Biochemist: A tyrosine on a helix of the target, a bacterial DUF2442 domain-containing protein, lies among several side chains of our starting nanobody.

The target is: MSISANKPLAKNVKFDTDMMWLELVDGRKLGVPLAYFPRLLNAQLEQCQHYEISGGGSGLHWDELDEDISVEYLLMGIGDRARSYSSSENLAA

The starting binder is: EVQLVESGGGLVQAGGSLRLFCAASGFTFSDYDFAWLRQAPGKRREWVALILTDGIAFYADSVKDRFTISRDNAKNTVSLQMNSLKPEDTAIYFCARIRGYNLDLWGQGTQVTVSS

Backbone model:
Amino acid sequence: MSISANKPLAKNVKFDTDMMWLELVDGRKLGVPLAYFPRLLNAQLEQCQHYEISGGGSGLHWDELDEDISVEYLLMGIGDRARSYSSSENLAA
Amino acid sequence: EVQLVESGGGLVQAGGSLRLFCAASGFTFSDYDFAWLRQAPGKRREWVALILTDGIAFYADSVKDRFTISRDNAKNTVSLQMNSLKPEDTAIYFCARIRGYNLDLWGQGTQVTVSS
Repeated sequence: MSISANKPLAKNVKFDTDMMWLELVDGRKLGVPLAYFPRLLNAQLEQCQHYEISGGGSGLHWDELDEDISVEYLLMGIGDRARSYSSSENLAA
Repeated sequence: EVQLVESGGGLVQAGGSLRLFCAASGFTFSDYDFAWLRQAPGKRREWVALILTDGIAFYADSVKDRFTISRDNAKNTVSLQMNSLKPEDTAIYFCARIRGYNLDLWGQGTQVTVSS
């Protein structure tokens, strides 16, 4: 199971109407439908913008919304119906 | 009733070991990935480890090679073996179920305190 790979690290998140866009430290961008995260989908934009970066970029935490996202898990594409719009060729792990 | 219940927390000396358990009930355990997260006083919650349905595991850099997550589909449990514990590992540890990408079910947490 051991894959010797650089751990993906988020440095910034931007939101639009139905998507969030993770900018990674290595320059990749990952588009994520907010529908994957009901607490974000149903929150006000201001609340979504109050995220905190954890683990040096490996995690995102919303204290106000009680939401936690693992950047690595998100990039694996394991979740049902997961789709990235930031360039699907960059998500081959 | 759909729930996760953590156990195994306690006080341990630095350098020691502790094993946490997460008992799942009320749903088909083998269909889900699971995670352990932790929250130290005054700090944000952070990912510790996660385990896929097939047993493949991933770890935060801060705990890699010291912690081992495992699952027992026959007993509907997730475990976290914690070795070489440090005072920095002091936190409430939570077990969570992953549905898609969403942590949609949480335990109440179990306190781990590592004394110097």

Structural biologist: That is target Tyr73, numbering sequentially along each chain. All three binder CDRs meet it, while the framework lies along the target's strands. Every structure and outcome here is computed, with no experiment behind it.

Biochemist: Each trial edits the running best binder, initially this one. Does Leu52 to Gly, in CDR2, reduce its hold?

Structural biologist: Yes, the predicted hold falls sharply, so Leu52 stays. Leucine packs against target Tyr73 and Ile78, whereas the glycine variant has no reliable pose. Removing the side chain probably leaves that hydrophobic patch uncovered.

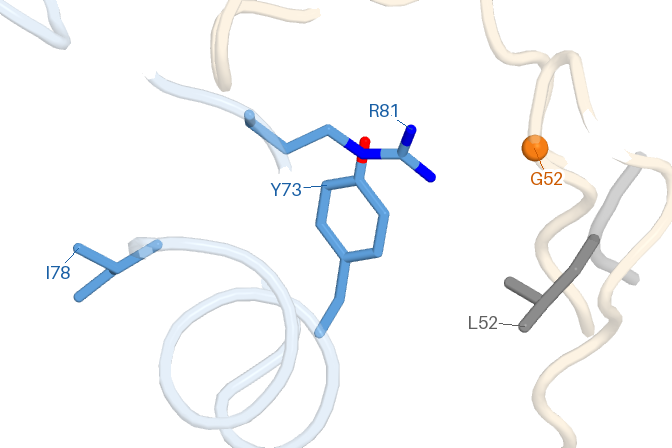
Leu52 to Gly near Tyr73, Ile78 and Arg81, with the old side chain gray, the new residue orange and target residues blue. In every panel, a dashed line is a polar contact in that particular model; only those that persist from model to model count as bonds in the text.

Biochemist: Is Leu103 to Tyr, in CDR3, tolerated without loss of affinity?

Structural biologist: No, much of the predicted affinity is lost. Leu103 hydrogen-bonds to target Arg39 through its backbone, and with tyrosine the binder cannot be placed confidently. Tyrosine could make the same bond, so side-chain fit may be the trouble.

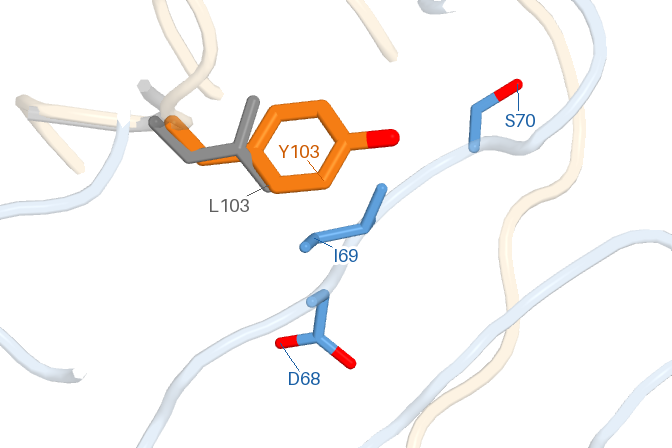
Leu103 to Tyr, laid onto the earlier pose, near target Asp68, Ile69 and Ser70.

Biochemist: With Tyr59 to Leu, in CDR2, would the binder lose grip?

Structural biologist: No, the predicted grip stays about the same, and Tyr59 is kept. Its backbone bond to target Lys7 fades to a glancing contact, while binder Phe27, Asp31 and Tyr32 approach target Glu89. Tyr32 gains a hydrogen bond, but Asp31 meets a like charge, so the changes may offset each other.

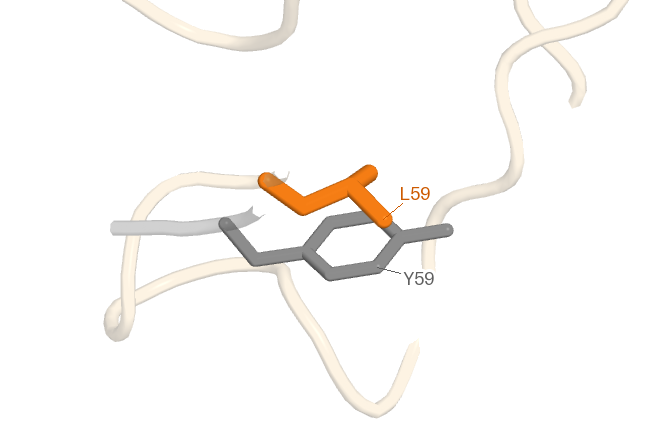
Leu in place of Tyr59, with no target residue close enough to draw.

Biochemist: Would Ala57 to Tyr, also in CDR2, make a stronger or weaker binder?

Structural biologist: Weaker, by prediction. Neither residue touches the target steadily. Elsewhere, binder Asp33 and Gly100 gain bonds to target Arg83 and Tyr85, while binder Asp31 nears the like-charged target Glu89. These mixed changes give no clear explanation.

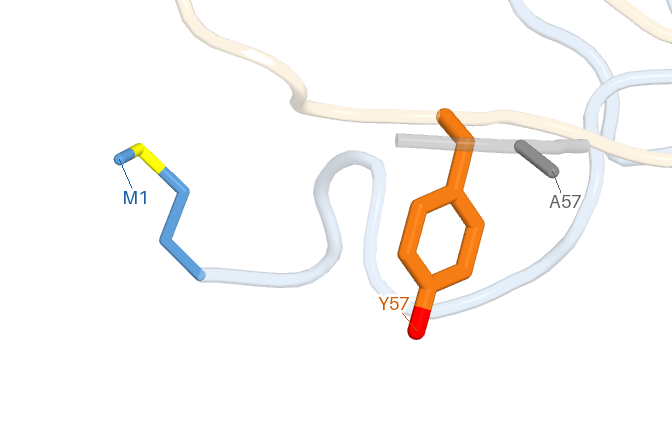
Ala57 to Tyr, with target Met1.

Biochemist: Would Leu50 to Ser in CDR2, together with Asn102 to His in CDR3, hurt the grip?

Structural biologist: Yes, predicted binding weakens greatly. Leu50 packs on target Tyr73 and Asn102 hydrogen-bonds to target Arg39, but the variant has no dependable pose. Either lost hydrophobic cover or histidine's bulk could be responsible.

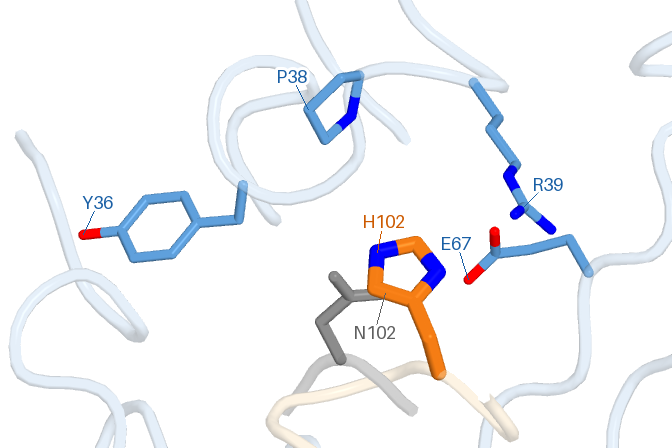
Asn102 to His near target Tyr36, Pro38, Arg39 and Glu67.

Biochemist: Does Gly100 to Ser, in CDR3, reduce the hold?

Structural biologist: Yes, the modelled hold is reduced. Glycine's backbone bond to target Tyr73 gives way to serine packing on target Tyr36. Binder Leu52 and Tyr101 also lose contact with target Ile78 and Gly79, respectively, suggesting that even a small side chain disturbs the fit.

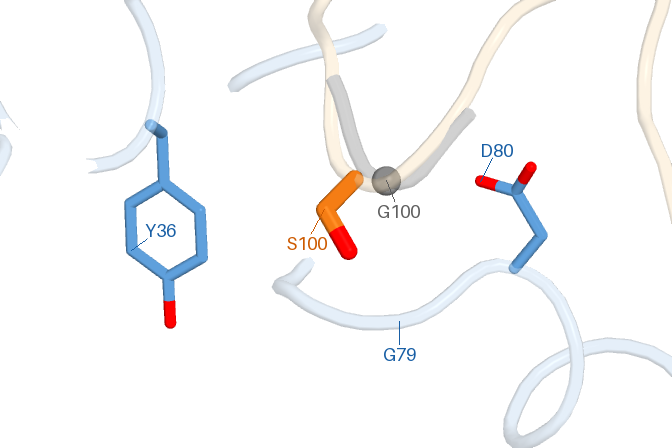
Gly100 to Ser near target Tyr36, Gly79 and Asp80.

Biochemist: Is Asn102 to Thr tolerated?

Structural biologist: Yes, predicted affinity even improves, making this the running best. Threonine keeps the bond to target Arg39, adds one to Glu67 and packs on Phe37. Its hydroxyl and methyl seem to suit this partly charged, partly aromatic spot. Binder Arg44 also gains a bond to the backbone of target Ile53, though binder Gly100 loses its bond to Tyr73.

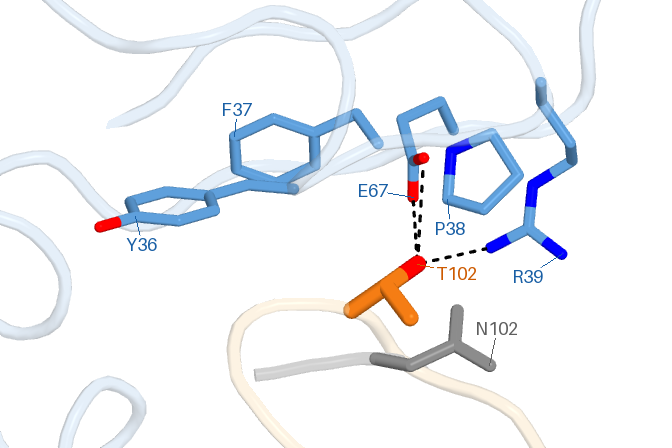
Asn102 to Thr near target Phe37, Arg39 and Glu67.

Biochemist: With Phe58 to Tyr, in CDR2, would the grip loosen?

Structural biologist: No, the expected grip is about the same, so Phe58 remains. Both rings pack against target Glu72 and Met76, and the added hydroxyl brings no apparent benefit.

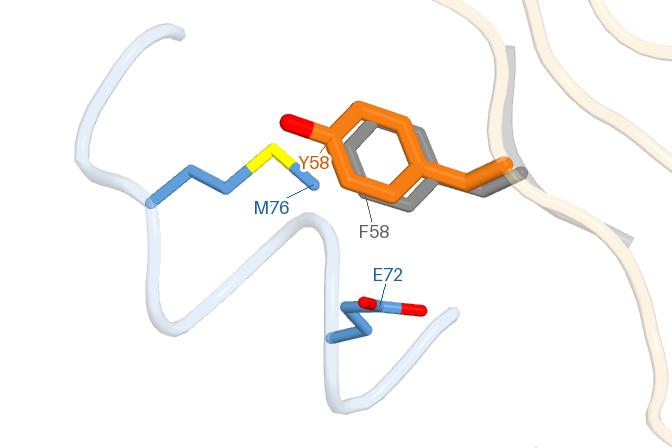
Phe58 to Tyr beside target Glu72 and Met76.

Biochemist: Would you call the Leu103 to Gln variant stronger or weaker?

Structural biologist: Far weaker in the prediction. Leucine's backbone bonds to target Arg39, but glutamine, like tyrosine, yields no trustworthy pose. Leucine's shape and hydrophobicity may help position the loop.

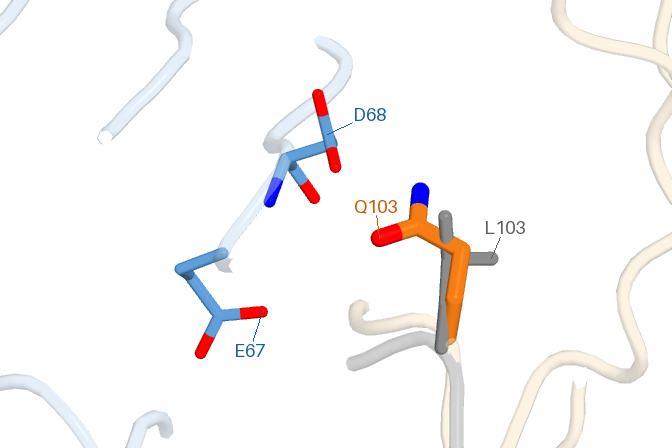
Leu103 to Gln, laid onto the earlier pose, near target Glu67 and Asp68.

Biochemist: Would Arg99 to Tyr, in CDR3, hurt the grip?

Structural biologist: Yes, it is predicted to weaken binding. Arginine rests against target Tyr85, whereas tyrosine finds no steady partner, and binder Tyr32 loses Tyr85 too. A long, flexible, positive side chain may suit this target loop better.

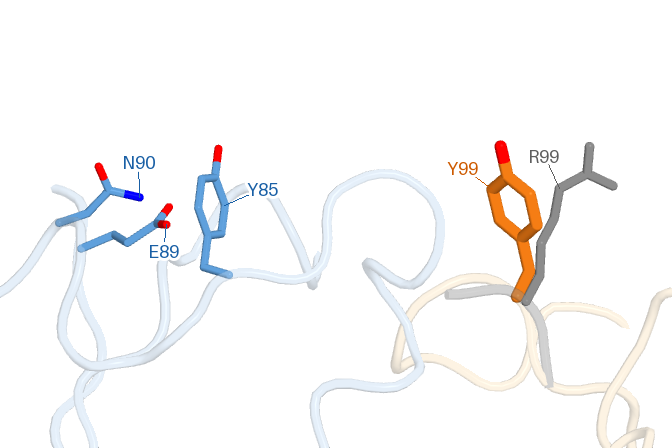
Arg99 to Tyr near target Tyr85, Glu89 and Asn90.

Biochemist: Does Gly100 to Ile with Tyr101 to Phe, both in CDR3, reduce the hold?

Structural biologist: Yes, the computed hold drops steeply. Gly100 only grazes the target, but Tyr101 nestles among target Tyr36, Phe37, Tyr73 and Leu74, hydrogen-bonding to the backbone of Gly77 and Asp80. The variant has no convincing pose. Phenylalanine lacks the hydroxyl and isoleucine may crowd the loop, but their effects cannot be separated.

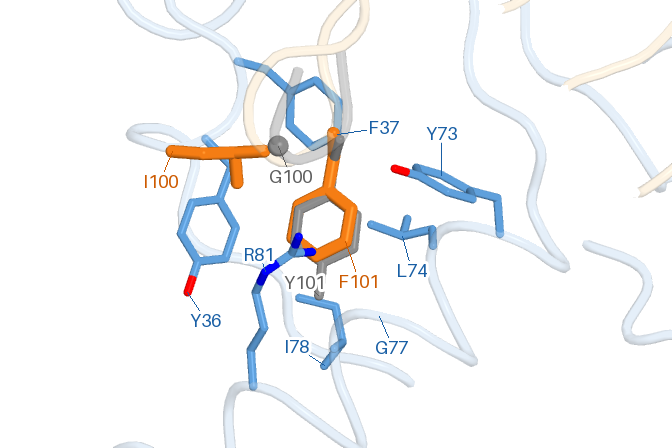
Gly100 to Ile and Tyr101 to Phe near target Tyr36, Phe37, Tyr73 and Gly77.

Biochemist: Is Arg99 to Asp with Gly100 to Ile tolerated?

Structural biologist: No, predicted affinity falls heavily. Isoleucine packs on target Tyr36 and makes a backbone bond to Tyr73, but position 99 and binder Tyr32 both lose target Tyr85. Aspartate may also be repelled by nearby target Glu89, though either edit could contribute.

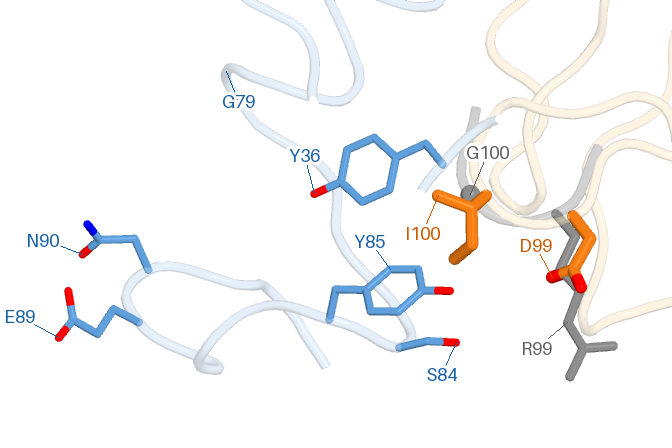
Arg99 to Asp and Gly100 to Ile near target Tyr36, Tyr85 and Glu89.

Biochemist: With Leu50 to Ile, and Ile98 to Phe in CDR3, would the binder lose grip?

Structural biologist: No, its predicted grip tightens, and both edits join Thr102 in the running best. Both positions pack on target Tyr73 before and after. The new shapes may fit its ring more snugly, but neither edit can take the credit alone.

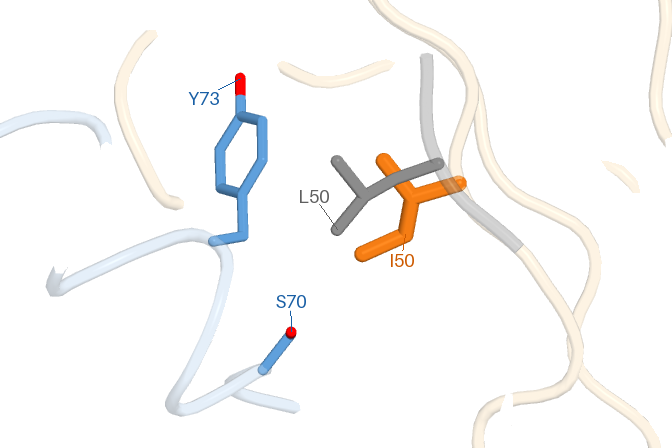
Leu50 to Ile beside target Ser70 and Tyr73.

Biochemist: Would Phe98 to Ile with Thr102 to Leu be stronger or weaker?

Structural biologist: Much weaker, as modelled. Position 98 still meets target Tyr73 and leucine still packs on Phe37, but the hydrogen bonds to target Arg39 and Glu67 vanish, as does binder Leu103's bond to Arg39. Stranding those charges probably contributes, as may losing the ring.

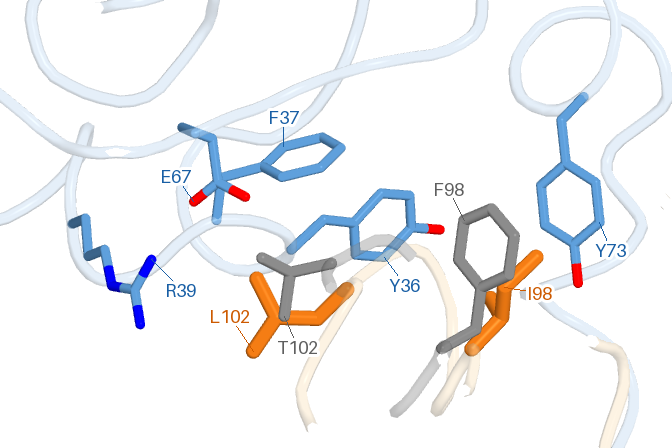
Phe98 to Ile and Thr102 to Leu near target Phe37, Arg39, Glu67 and Tyr73.

Biochemist: Would Phe98 to Asp hurt the grip?

Structural biologist: Yes, predicted binding weakens severely. Phenylalanine lies against target Tyr73, while aspartate leaves no credible pose. A short, charged side chain is probably costly to bury against that ring.

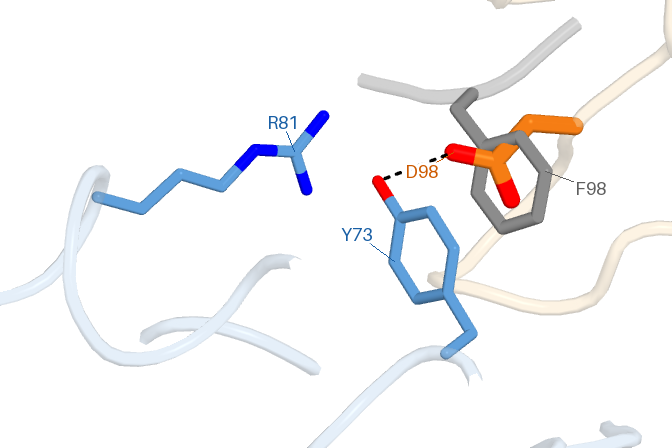
Phe98 to Asp near target Tyr73 and Arg81.

Biochemist: Does Asp33 to Phe in CDR1, with Tyr101 to Gln, reduce the hold?

Structural biologist: Yes, the predicted hold is greatly reduced. Phenylalanine still touches target Tyr73 but loses aspartate's hydrogen bond to it and salt bridge to target Arg81. Glutamine keeps only target Tyr36 and Phe37 from tyrosine's broad pocket, giving up the bonds to the Gly77 and Ile78 backbone. The pose shifts, and both losses may matter.

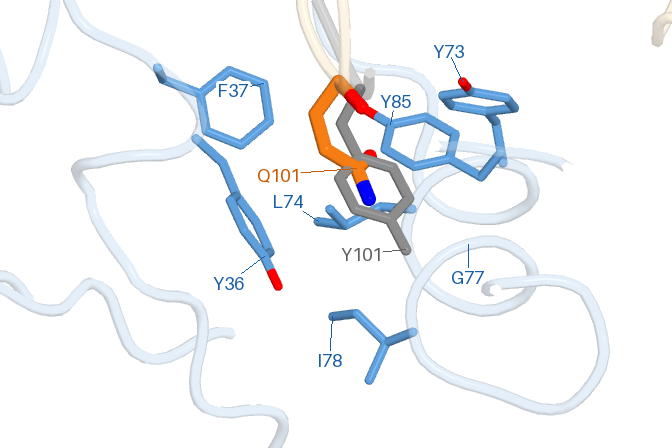
Tyr101 to Gln among target Tyr36, Phe37, Tyr73, Leu74 and Gly77.

Biochemist: Is Thr102 to Met tolerated?

Structural biologist: No, predicted affinity is lost. Methionine packs on target Phe37 and Pro38 but drops the hydrogen bonds to Arg39 and Glu67. Extra packing apparently cannot replace the hydroxyl.

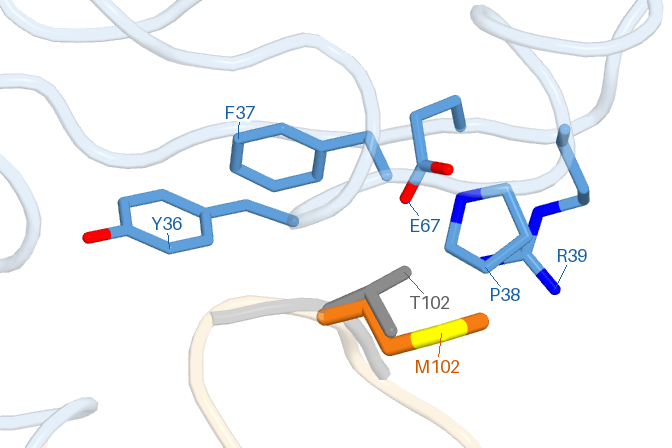
Thr102 to Met near target Phe37, Pro38, Arg39 and Glu67.

Biochemist: With Phe98 to Pro, would the grip loosen?

Structural biologist: Yes, the modelled grip loosens drastically. Proline still touches target Tyr73, so the contacts alone do not explain it. Its smaller surface and constrained backbone may both count.

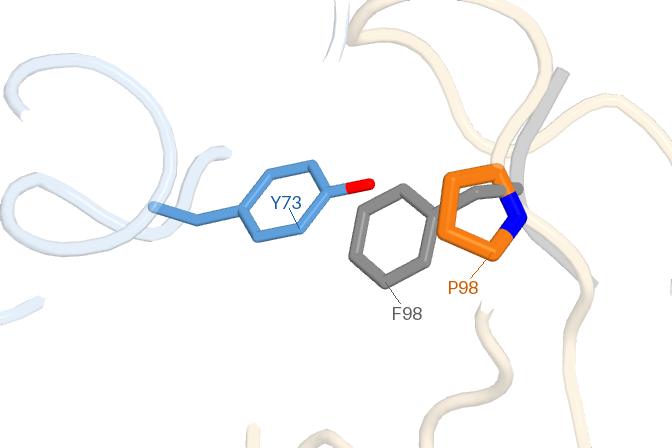
Phe98 to Pro beside target Tyr73.

Biochemist: Would you call Phe98 to Ile with Arg99 to Gln stronger or weaker?

Structural biologist: Weaker, by prediction, so the running best stands. Isoleucine keeps contact with target Tyr73, but Arg99's salt bridge to target Glu89, present in the running best, disappears, and glutamine finds no steady partner. Losing the charge, the ring or both could explain it.

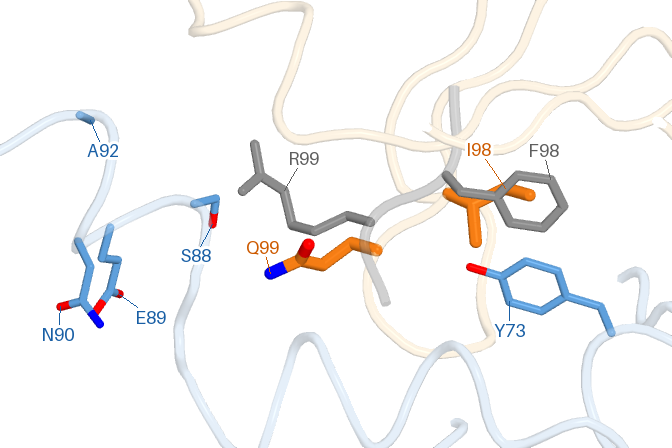
Phe98 to Ile and Arg99 to Gln near target Tyr73 and Glu89.

Biochemist: Which design is best overall?

Structural biologist: The one carrying Leu50 to Ile, Ile98 to Phe and Asn102 to Thr. It is predicted to bind far better than the start, with moderate confidence in its interface.

Its sequence is: EVQLVESGGGLVQAGGSLRLFCAASGFTFSDYDFAWLRQAPGKRREWVAIILTDGIAFYADSVKDRFTISRDNAKNTVSLQMNSLKPEDTAIYFCARFRGYTLDLWGQGTQVTVSS

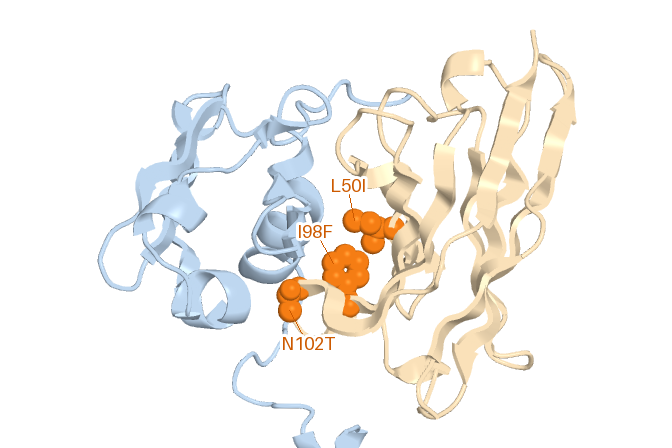
The final complex, with the target pale blue, the binder pale orange and side chains differing from the start as orange spheres.

Biochemist: What does this target want from a binder?

Structural biologist: The predictions favor hydrophobic cover around target Tyr73 from binder Ile50, Leu52 and Phe98, with Asp33 bonding to it and to target Arg81. An aromatic ring at binder position 58 suits target Glu72 and Met76.

In CDR3, they favor Arg99 near target Tyr85 and Glu89, glycine at 100, Tyr101 in the aromatic pocket, a small hydroxyl side chain at 102 for target Arg39 and Glu67, and leucine at 103. Asp33 and Tyr101 change only alongside other edits, so their individual importance is less certain. The unedited framework adds Trp47 against target Asp68 to Ser70, and salt bridges from Arg44, Arg45 and Asp61 to target Glu52, Asp66 and Asp68, and Lys7, respectively.

The predictions argue against stripping cover from Tyr73, placing aspartate or proline at 98, removing the positive charge at 99, adding bulk at 100, replacing Leu103 with polar side chains, or trading the hydrogen bonds at 102 for hydrophobic packing.